Self-study questions on a designed minibinder for the deamidase CheD

How does a small helical protein hold on to a surface that offers grease, charge and bare backbone side by side? The target is the probable chemoreceptor glutamine deamidase CheD from Bacteria division WOR-3. Its site is built mostly from loops. Nonpolar side chains (L47, L48, M90, F91, F94, I99) call for nonpolar partners, K57 and R102 bring positive charge, and glycine-containing stretches around G24 and G96 leave backbone groups exposed to hydrogen bonding. A binder has to satisfy all three at once.

The binder is a 73-residue minibinder. Its first helix supplies most of the starting contacts, helped by the loop before it and by helices 3 and 4. Every structure here is modelled, and every effect on binding is a computed estimate, taken from how a structure prediction model rated the interface; nothing was measured.

Target sequence: MESKRVGIGEICVRQGEALLSANGVGSCIVIILYESEKRVGGLAHCLLPTGDNESFKYPKGAIKGMLQRMEKMGADMKQIVAKLVGGASMFSGFKGQKIGERNVIETRRELNDLGIPIVAEDVFGNWGRTIFFNVNNGEVRVRSFQHGEKVL
Starting binder sequence: MEKYSLEELIEILYAMLLHKDPELFGSDNEDEKKYFIKVAEKEIKAINISIEKIEENFDKIYKVLSKEIRSMR

Computed backbone of the complex, before any changes:
């Protein structure tokens, strides 16, 4: 099975037998898009909620980039669903609006504007996560050092 | 270009460090987090408090913070 680690500001789209991962996710938002009929899926690792460029550091740019690549691979754009992971706030003493929350809120807004349903989330909290996305079956596995493992 | 508060910049820097070195920066130790804030605040203030400067100086900031966090262990 092909595997790919997706870094901050990167996106990756694959079809069929592939495992996409993101390590060390704190306040970043990981965005997973999946079309299950063609088994076309993407993972994005976004650092910041909004910006003036089409960089994949931002949800809007990353989602657009993933959708374009998924369409080229034959995904049915109306069948795409999303799963979200991350958006943590790692410092309990901070009192202002938290960047991780902003990342989640902005991502939800963009997906809603595009009509893409969010079918699962593991967001917020105060711990780091590692994500594994199996494109072949759509399974998203989320590990954390002190918070165990989830399947989305 | 969007402006971020000092607290937001510290969290953004931590996100980059956690991705770079999750074994070192993935600790739940509250004393380490408090010390991280102190050192990170100093580093961010020295470079004019912007995302662009953090990115430009990331390797240097990583070296400082990794040394300081390791010294607590």
């Amino acid at each position: 099975m092909e595997s790919k680690r997706v870094g901050i500001g990167e996106i990756c789209v694959r079809q069929g037998e592939a495992l996409l991962s993101a390590n060390g996710v704190g306040s970043c938002i990981v965005i997973i898009l999946y079309e299950s009929e063609k088994r076309v899926g993407g993972l994005a690792h976004c650092l910041l909620p909004t910006g003036d460029n089409e960089s994949f550091k931002y949800p809007k740019g990353a989602i657009k980039g993933m959708l374009q690549r998924m369409e080229k691979m034959g995904a049915d754009m109306k069948q795409i669903v999303a799963k979200l992971v991350g958006g943590a706030s790692m410092f309990s003493g901070f009192k202002g609006q938290k960047i991780g929350e902003r990342n989640v809120i902005e991502t939800r807004r963009e997906l809603n504007d595009l009509g893409i349903p969010i079918v699962a989330e593991d967001v917020f909290g105060n711990w780091g996560r590692t994500i594994f996305f199996n494109v072949n079956n759509g399974e998203v596995r989320v590990r954390s050092f002190q918070h165990g493992e989830k399947v989305l | 270009m969007e402006k971020y508060s000092l607290e937001e910049l510290i969290e953004i820097l931590y996100a980059m460090l956690l991705h770079k070195d999750p074994e070192l920066f993935g600790s739940d130790n509250e004393d380490e987090k408090k010390y991280f804030i102190k050192v990170a605040e100093k580093e961010i203030k020295a470079i004019n408090i912007s995302i662009e400067k953090i990115e430009e100086n990331f390797d240097k900031i990583y070296k400082v913070l990794s040394k300081e966090i390791r010294s607590m262990r």

Each variant below is compared with the running best, which at first is the starting binder. Try to answer before reading the prediction.

Report the expected binding outcome of Y4W+L18Y relative to the running best.
Prediction: Likely impaired, so the running best stays as it is. Binder residue 4 lies in the loop before helix 1, and residue 18 lies near the end of that helix. W4 keeps Y4's contacts with target L48 and I99 and adds P49. Y18 keeps L18's contacts with target G24 and V25 and adds G26 and G128. More contact does not bring a better prediction here, and the contacts don't say why. Nor can the two mutations be separated.

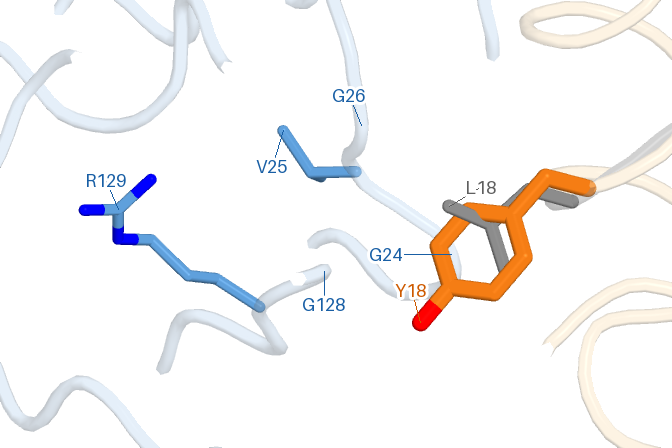
Close-up of L18Y, with the old side chain gray, the new one orange, and target residues G24, V25, G26, G128 and R129 blue. In every panel, a dashed line is a polar contact in that particular model; the text follows the consensus of the predictions, so the two can differ.

Does L18N make the binder–target association less stable?
Prediction: Yes, much less stable; the mutation is not kept. The leucine touches target G24 and V25, while the asparagine touches only G24. Next door, binder H19 also loses its backbone-to-backbone hydrogen bond with G24. A likely reason is that a polar side chain is a poor replacement for a nonpolar one beside V25.

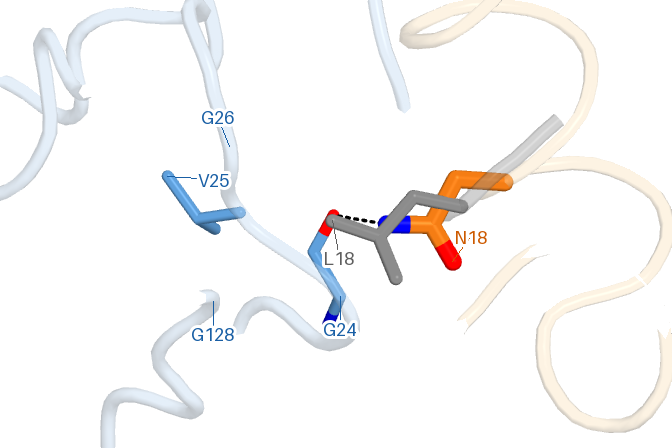
Close-up of L18N beside target residues G24, V25, G26 and G128.

True or false: Y14V+K33E+I51R strengthens binding to the target.
Prediction: False; binding is expected to get much weaker, and the running best is unchanged. V14, in helix 1, still touches target M90 and F91. E33, in helix 3, still touches F91 but loses the hydrogen bond that the lysine side chain made to the backbone of M90. R51, in helix 4, gains contact with L48 and a hydrogen bond to Y58, yet sits close to K57, another positive charge. That lost bond and the like charges may both contribute, but this variant cannot divide the blame among its three mutations.

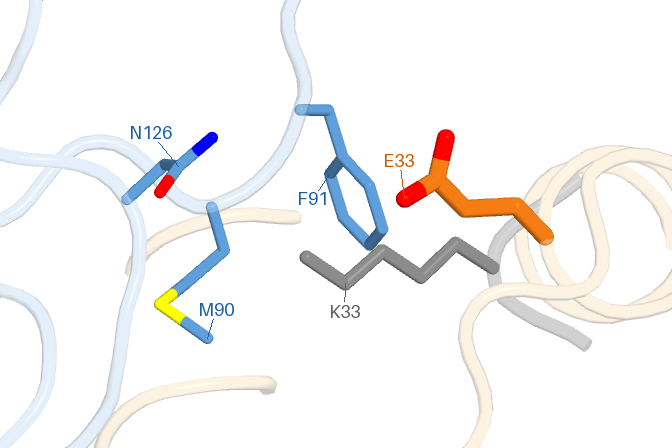
Close-up of K33E beside target residues M90, F91 and N126.

Should I expect E11D to boost binding?
Prediction: No, expect a decline; E11 stays. In the middle of helix 1, the E11 side chain hydrogen-bonds to the backbone of target M90 and lies against S27, S89, M90, F91 and I99. D11 keeps only I99. The charge is the same, so the probable cause is length: aspartate is one carbon shorter and seems unable to reach the same partners.

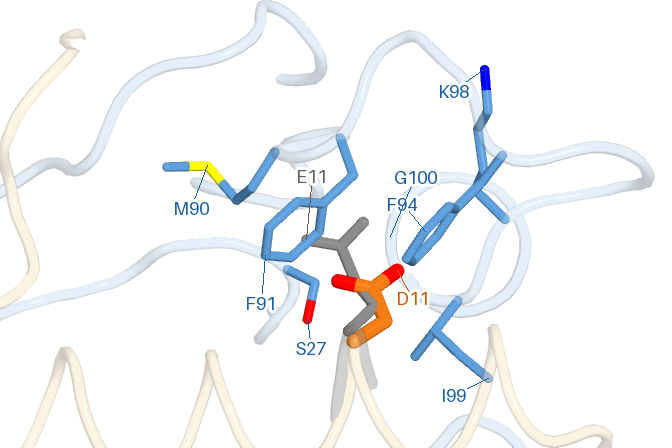
Close-up of E11D beside target residues S27, M90, F91, F94, K98, I99 and G100.

I would appreciate it if you could let me know whether the E7Y substitution tends to improve or spoil binding to the target.
Prediction: It seems to do neither, and the running best stays in place. E7, early in helix 1, touches target F94 and hydrogen-bonds through its side chain to the backbone of K95 and G96. Y7 loses those bonds but keeps F94. Perhaps the tyrosine's aromatic ring, set against another aromatic residue, makes up for the lost polar contacts.

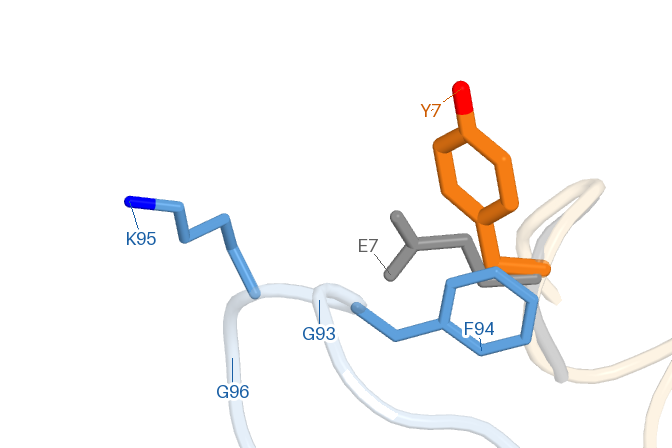
Close-up of E7Y beside target residues G93, F94, K95 and G96.

So if I introduce Y4L, does binding go down?
Prediction: Yes, it is expected to drop, and Y4 is retained. The tyrosine rests on target L48 and I99. The leucine loses L48 and has only slight contact with I99 and R102. Leucine is nonpolar too, so the likely shortfall is size: it is smaller than tyrosine and covers less of this patch.

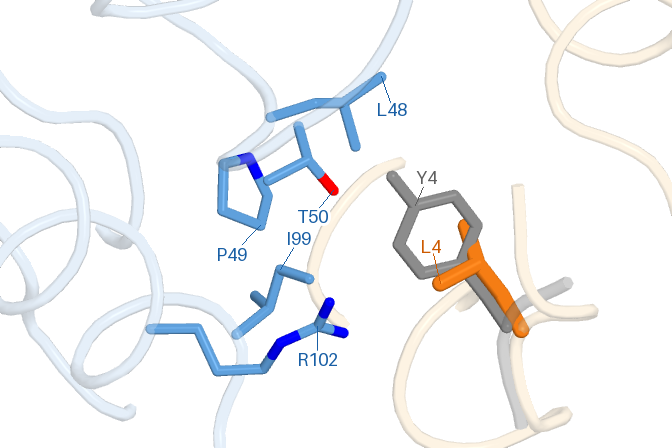
Close-up of Y4L beside target residues L48, P49, T50, I99 and R102.

Report the expected binding outcome of I10Y relative to the running best.
Prediction: Likely comparable, so I10 remains. This helix 1 residue touches target F91 and F94 as isoleucine, but only F94 as tyrosine. Elsewhere, binder K33 gains a hydrogen bond to the backbone of target N126. An aromatic side chain can still suit F94, which may be why the loss of F91 costs little.

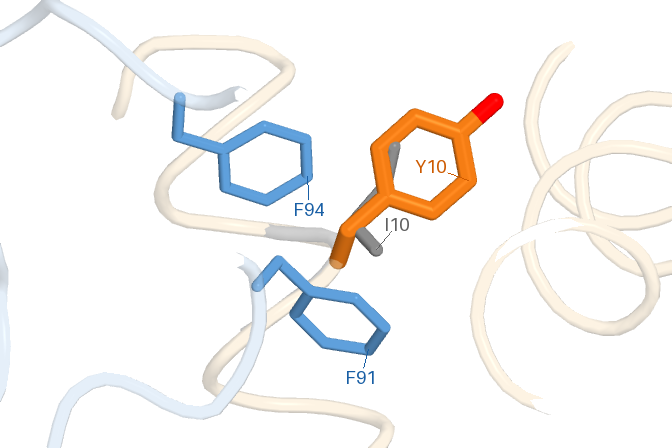
Close-up of I10Y beside target residues F91 and F94.

Does E8Q+H19S make the binder–target association less stable?
Prediction: No, the association is expected to become more stable, and both mutations are carried forward. Both residues are in helix 1. E8 forms a salt bridge with target R102; Q8 gives that up, hydrogen-bonds to the backbone of Q97 and touches I99. H19 touches I8 and H45; S19 keeps I8 and loses H45, but retains the hydrogen bonds with N23 and G24. A smaller residue evidently can still serve at position 19, though how much each mutation contributes is unknown.

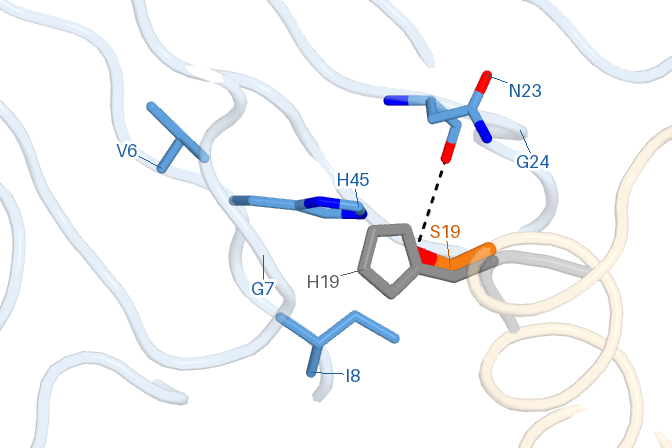
Close-up of H19S beside target residues V6, G7, I8, N23, G24 and H45.

True or false: A46K strengthens binding to the target.
Prediction: True, binding is expected to improve, and K46 joins the running best. Yet this helix 3 residue has no steady contact with the target either before or after the change. The contacts therefore leave the gain unexplained.

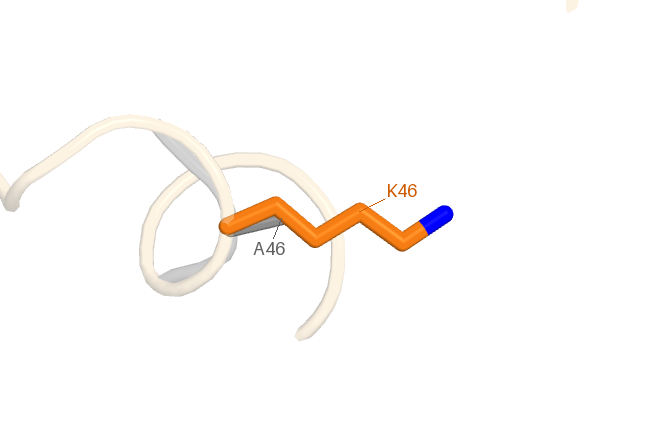
Close-up of A46K, where no target residue is close enough to be drawn.

Should I expect E7W+L18H+S19L to boost binding?
Prediction: No, expect a steep decline; none of the three is kept. W7 holds on to target F94 but loses the hydrogen bonds to the backbone of K95 and G96. H18 still touches G24 and adds a hydrogen bond to its backbone. L19 gains G7 and H45 beside I8, but residue 19's backbone bond with G24 disappears. Binder E11 also loses contact with S89 and M90. The lost hydrogen bonds may matter, but the mutations came together and no single one can be held responsible.

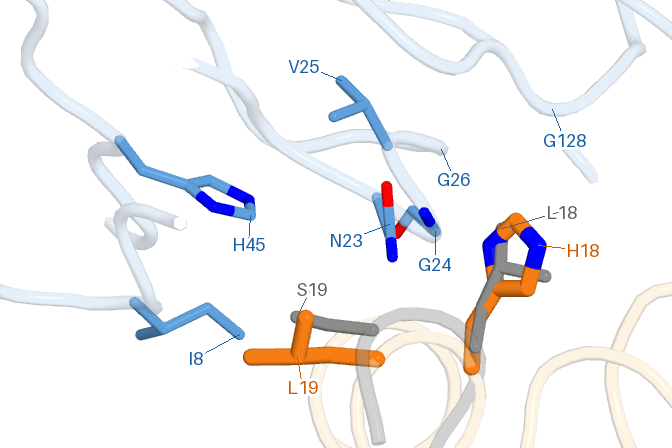
Close-up of S19L and L18H beside target residues I8, N23, G24, V25, G26, H45 and G128.

I would appreciate it if you could let me know whether the Q8Y+E11S substitution tends to improve or spoil binding to the target.
Prediction: It tends to spoil it badly, so Q8 and E11 both stay. Y8 still touches target I99 but loses the hydrogen bond to the backbone of Q97. S11 loses the one to the backbone of M90 and is left with only faint contacts. Binder Y4 also comes away from L48 and I99. Serine is probably too short to do glutamate's work, in keeping with E11D, but the share owed to Q8Y remains open.

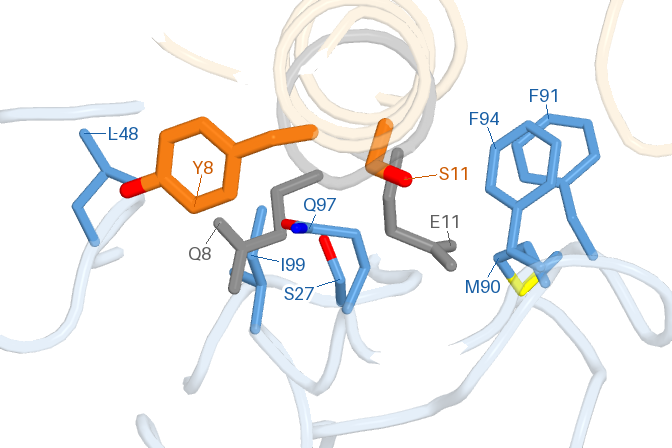
Close-up of E11S and Q8Y beside target residues S27, L48, M90, F91, F94, Q97 and I99.

So if I introduce Y35R, does binding go down?
Prediction: No, it is expected to hold steady, and the running best does not change. Residue 35 is in helix 3 and has no steady target contact as tyrosine or as arginine. With nothing at the interface altered at this position, a neutral result is unsurprising.

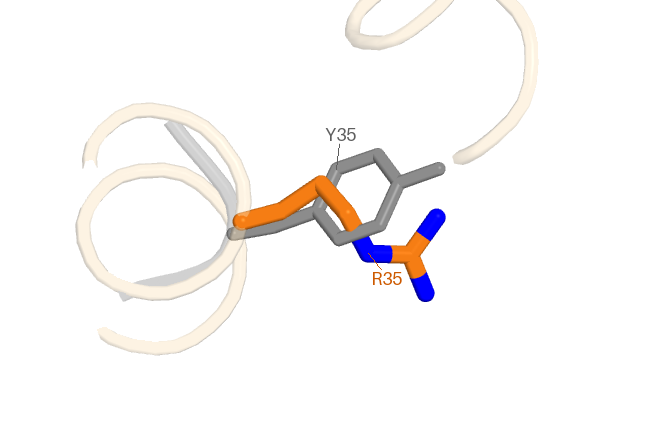
Close-up of Y35R, where no target residue is close enough to be drawn.

Report the expected binding outcome of F36N relative to the running best.
Prediction: Likely strongly impaired; F36 is kept. This helix 3 phenylalanine lies against target F91, whereas the asparagine has no steady target contact. Binder I10 loses F91 as well, and a new hydrogen bond from K33 to the backbone of N126 does not rescue the prediction. The likely reason is that a small polar side chain cannot replace an aromatic one beside F91.

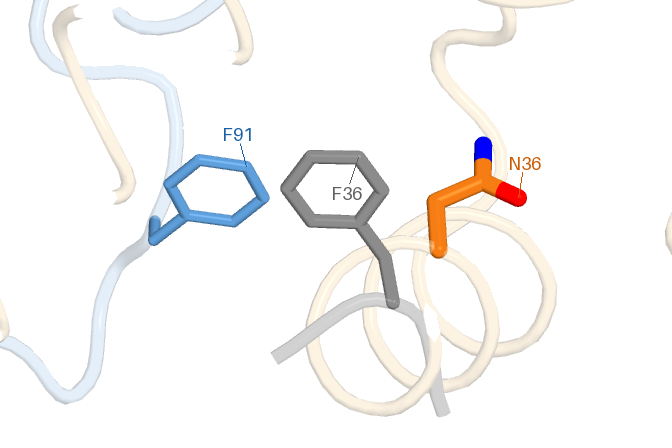
Close-up of F36N beside target residue F91.

Does D28L+I47V+I49Y make the binder–target association less stable?
Prediction: No, it is expected to become more stable, and all three mutations are carried forward. D28, in a loop, touches target Q146, and L28 loses that contact. Residue 47, in helix 3, and residue 49, in the loop after it, have no steady target contact before or after. Binder L18 regains V25, but that is a thin explanation, and the gain cannot be assigned to any one mutation.

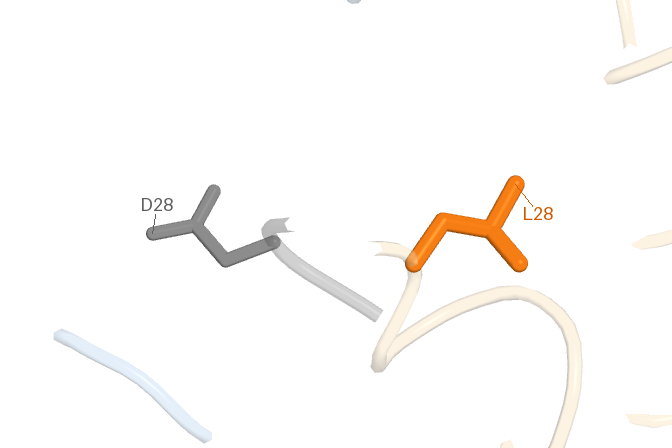
Close-up of D28L, with the old binder laid onto the new pose and no target residue close enough to be drawn.

True or false: E11M strengthens binding to the target.
Prediction: False; binding is expected to get weaker, and E11 stays. M11 gives up target S27, S89, M90 and F91 for F94, K98 and I99, and the hydrogen bond to the backbone of M90 is gone. Methionine is long but nonpolar, so its side chain probably cannot replace that bond.

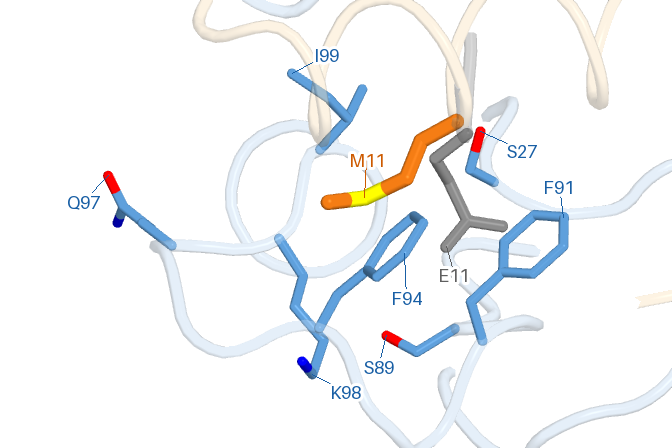
Close-up of E11M beside target residues S27, S89, F91, F94, Q97, K98 and I99.

Should I expect L18M to boost binding?
Prediction: No, expect no real change; L18 stays. The methionine keeps target G24 and exchanges V25 for G128. Both side chains are nonpolar and similar in size, which probably explains why the swap is tolerated.

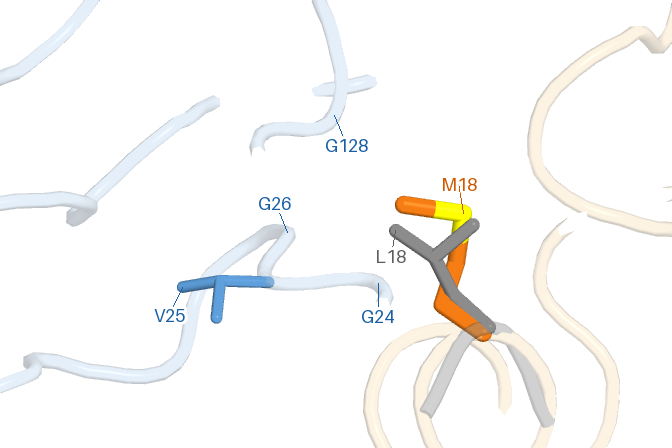
Close-up of L18M beside target residues G24, V25, G26 and G128.

I would appreciate it if you could let me know whether the E55S substitution tends to improve or spoil binding to the target.
Prediction: It seems to do neither, and E55 remains. This helix 4 glutamate forms a salt bridge with target K57, while the serine only grazes that lysine. The salt bridge apparently adds little to the predicted binding.

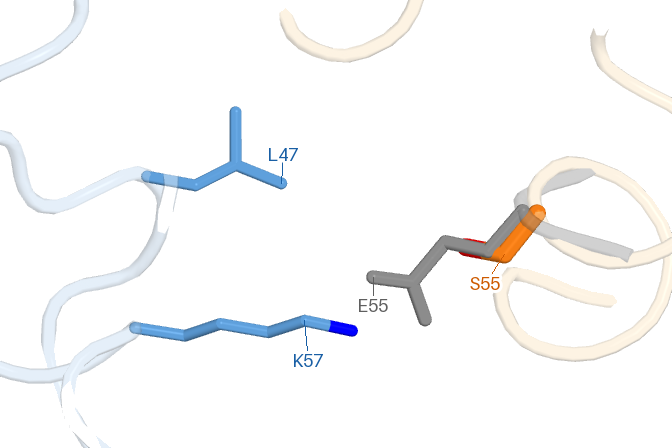
Close-up of E55S beside target residues L47 and K57.

The overall best is therefore the starting binder with E8Q, H19S, A46K, D28L, I47V and I49Y. It is predicted to bind far better than the start, and its modelled interface is a confident one.

Final binder sequence: MEKYSLEQLIEILYAMLLSKDPELFGSLNEDEKKYFIKVAEKEIKKVNYSIEKIEENFDKIYKVLSKEIRSMR

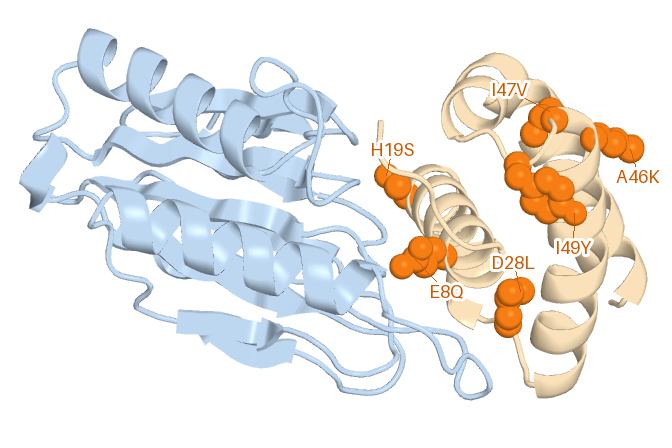
The whole final complex, with the target pale blue, the binder pale orange, and the side chains that differ from the start shown as orange spheres.

What, then, does this target want from a binder? The predictions favor a glutamate at position 11, long enough and polar enough to hydrogen-bond to the backbone of target M90: aspartate and methionine each do worse alone, and serine fares badly alongside Q8Y. They favor an aromatic residue at 36 against F91, and tyrosine at 4 over L48 and I99; leucine is worse there, and tryptophan was tried only together with L18Y. Position 18, beside G24, wants a nonpolar side chain such as leucine or methionine. Asparagine is the one to avoid, while tyrosine and histidine appear only in losing combinations.

Positions 7 and 10, near F94, are more forgiving, since each accepts tyrosine alone. Glutamine at 8 and serine at 19 are favored as a pair, with their separate shares unknown. Reversing the charge at 33 is a risk, though it was tried only in company. The salt bridge from 55 to K57 looks dispensable. Finally, A46K and the D28L+I47V+I49Y set improve the prediction without new target contacts of their own, a reminder that contacts alone do not account for every predicted gain.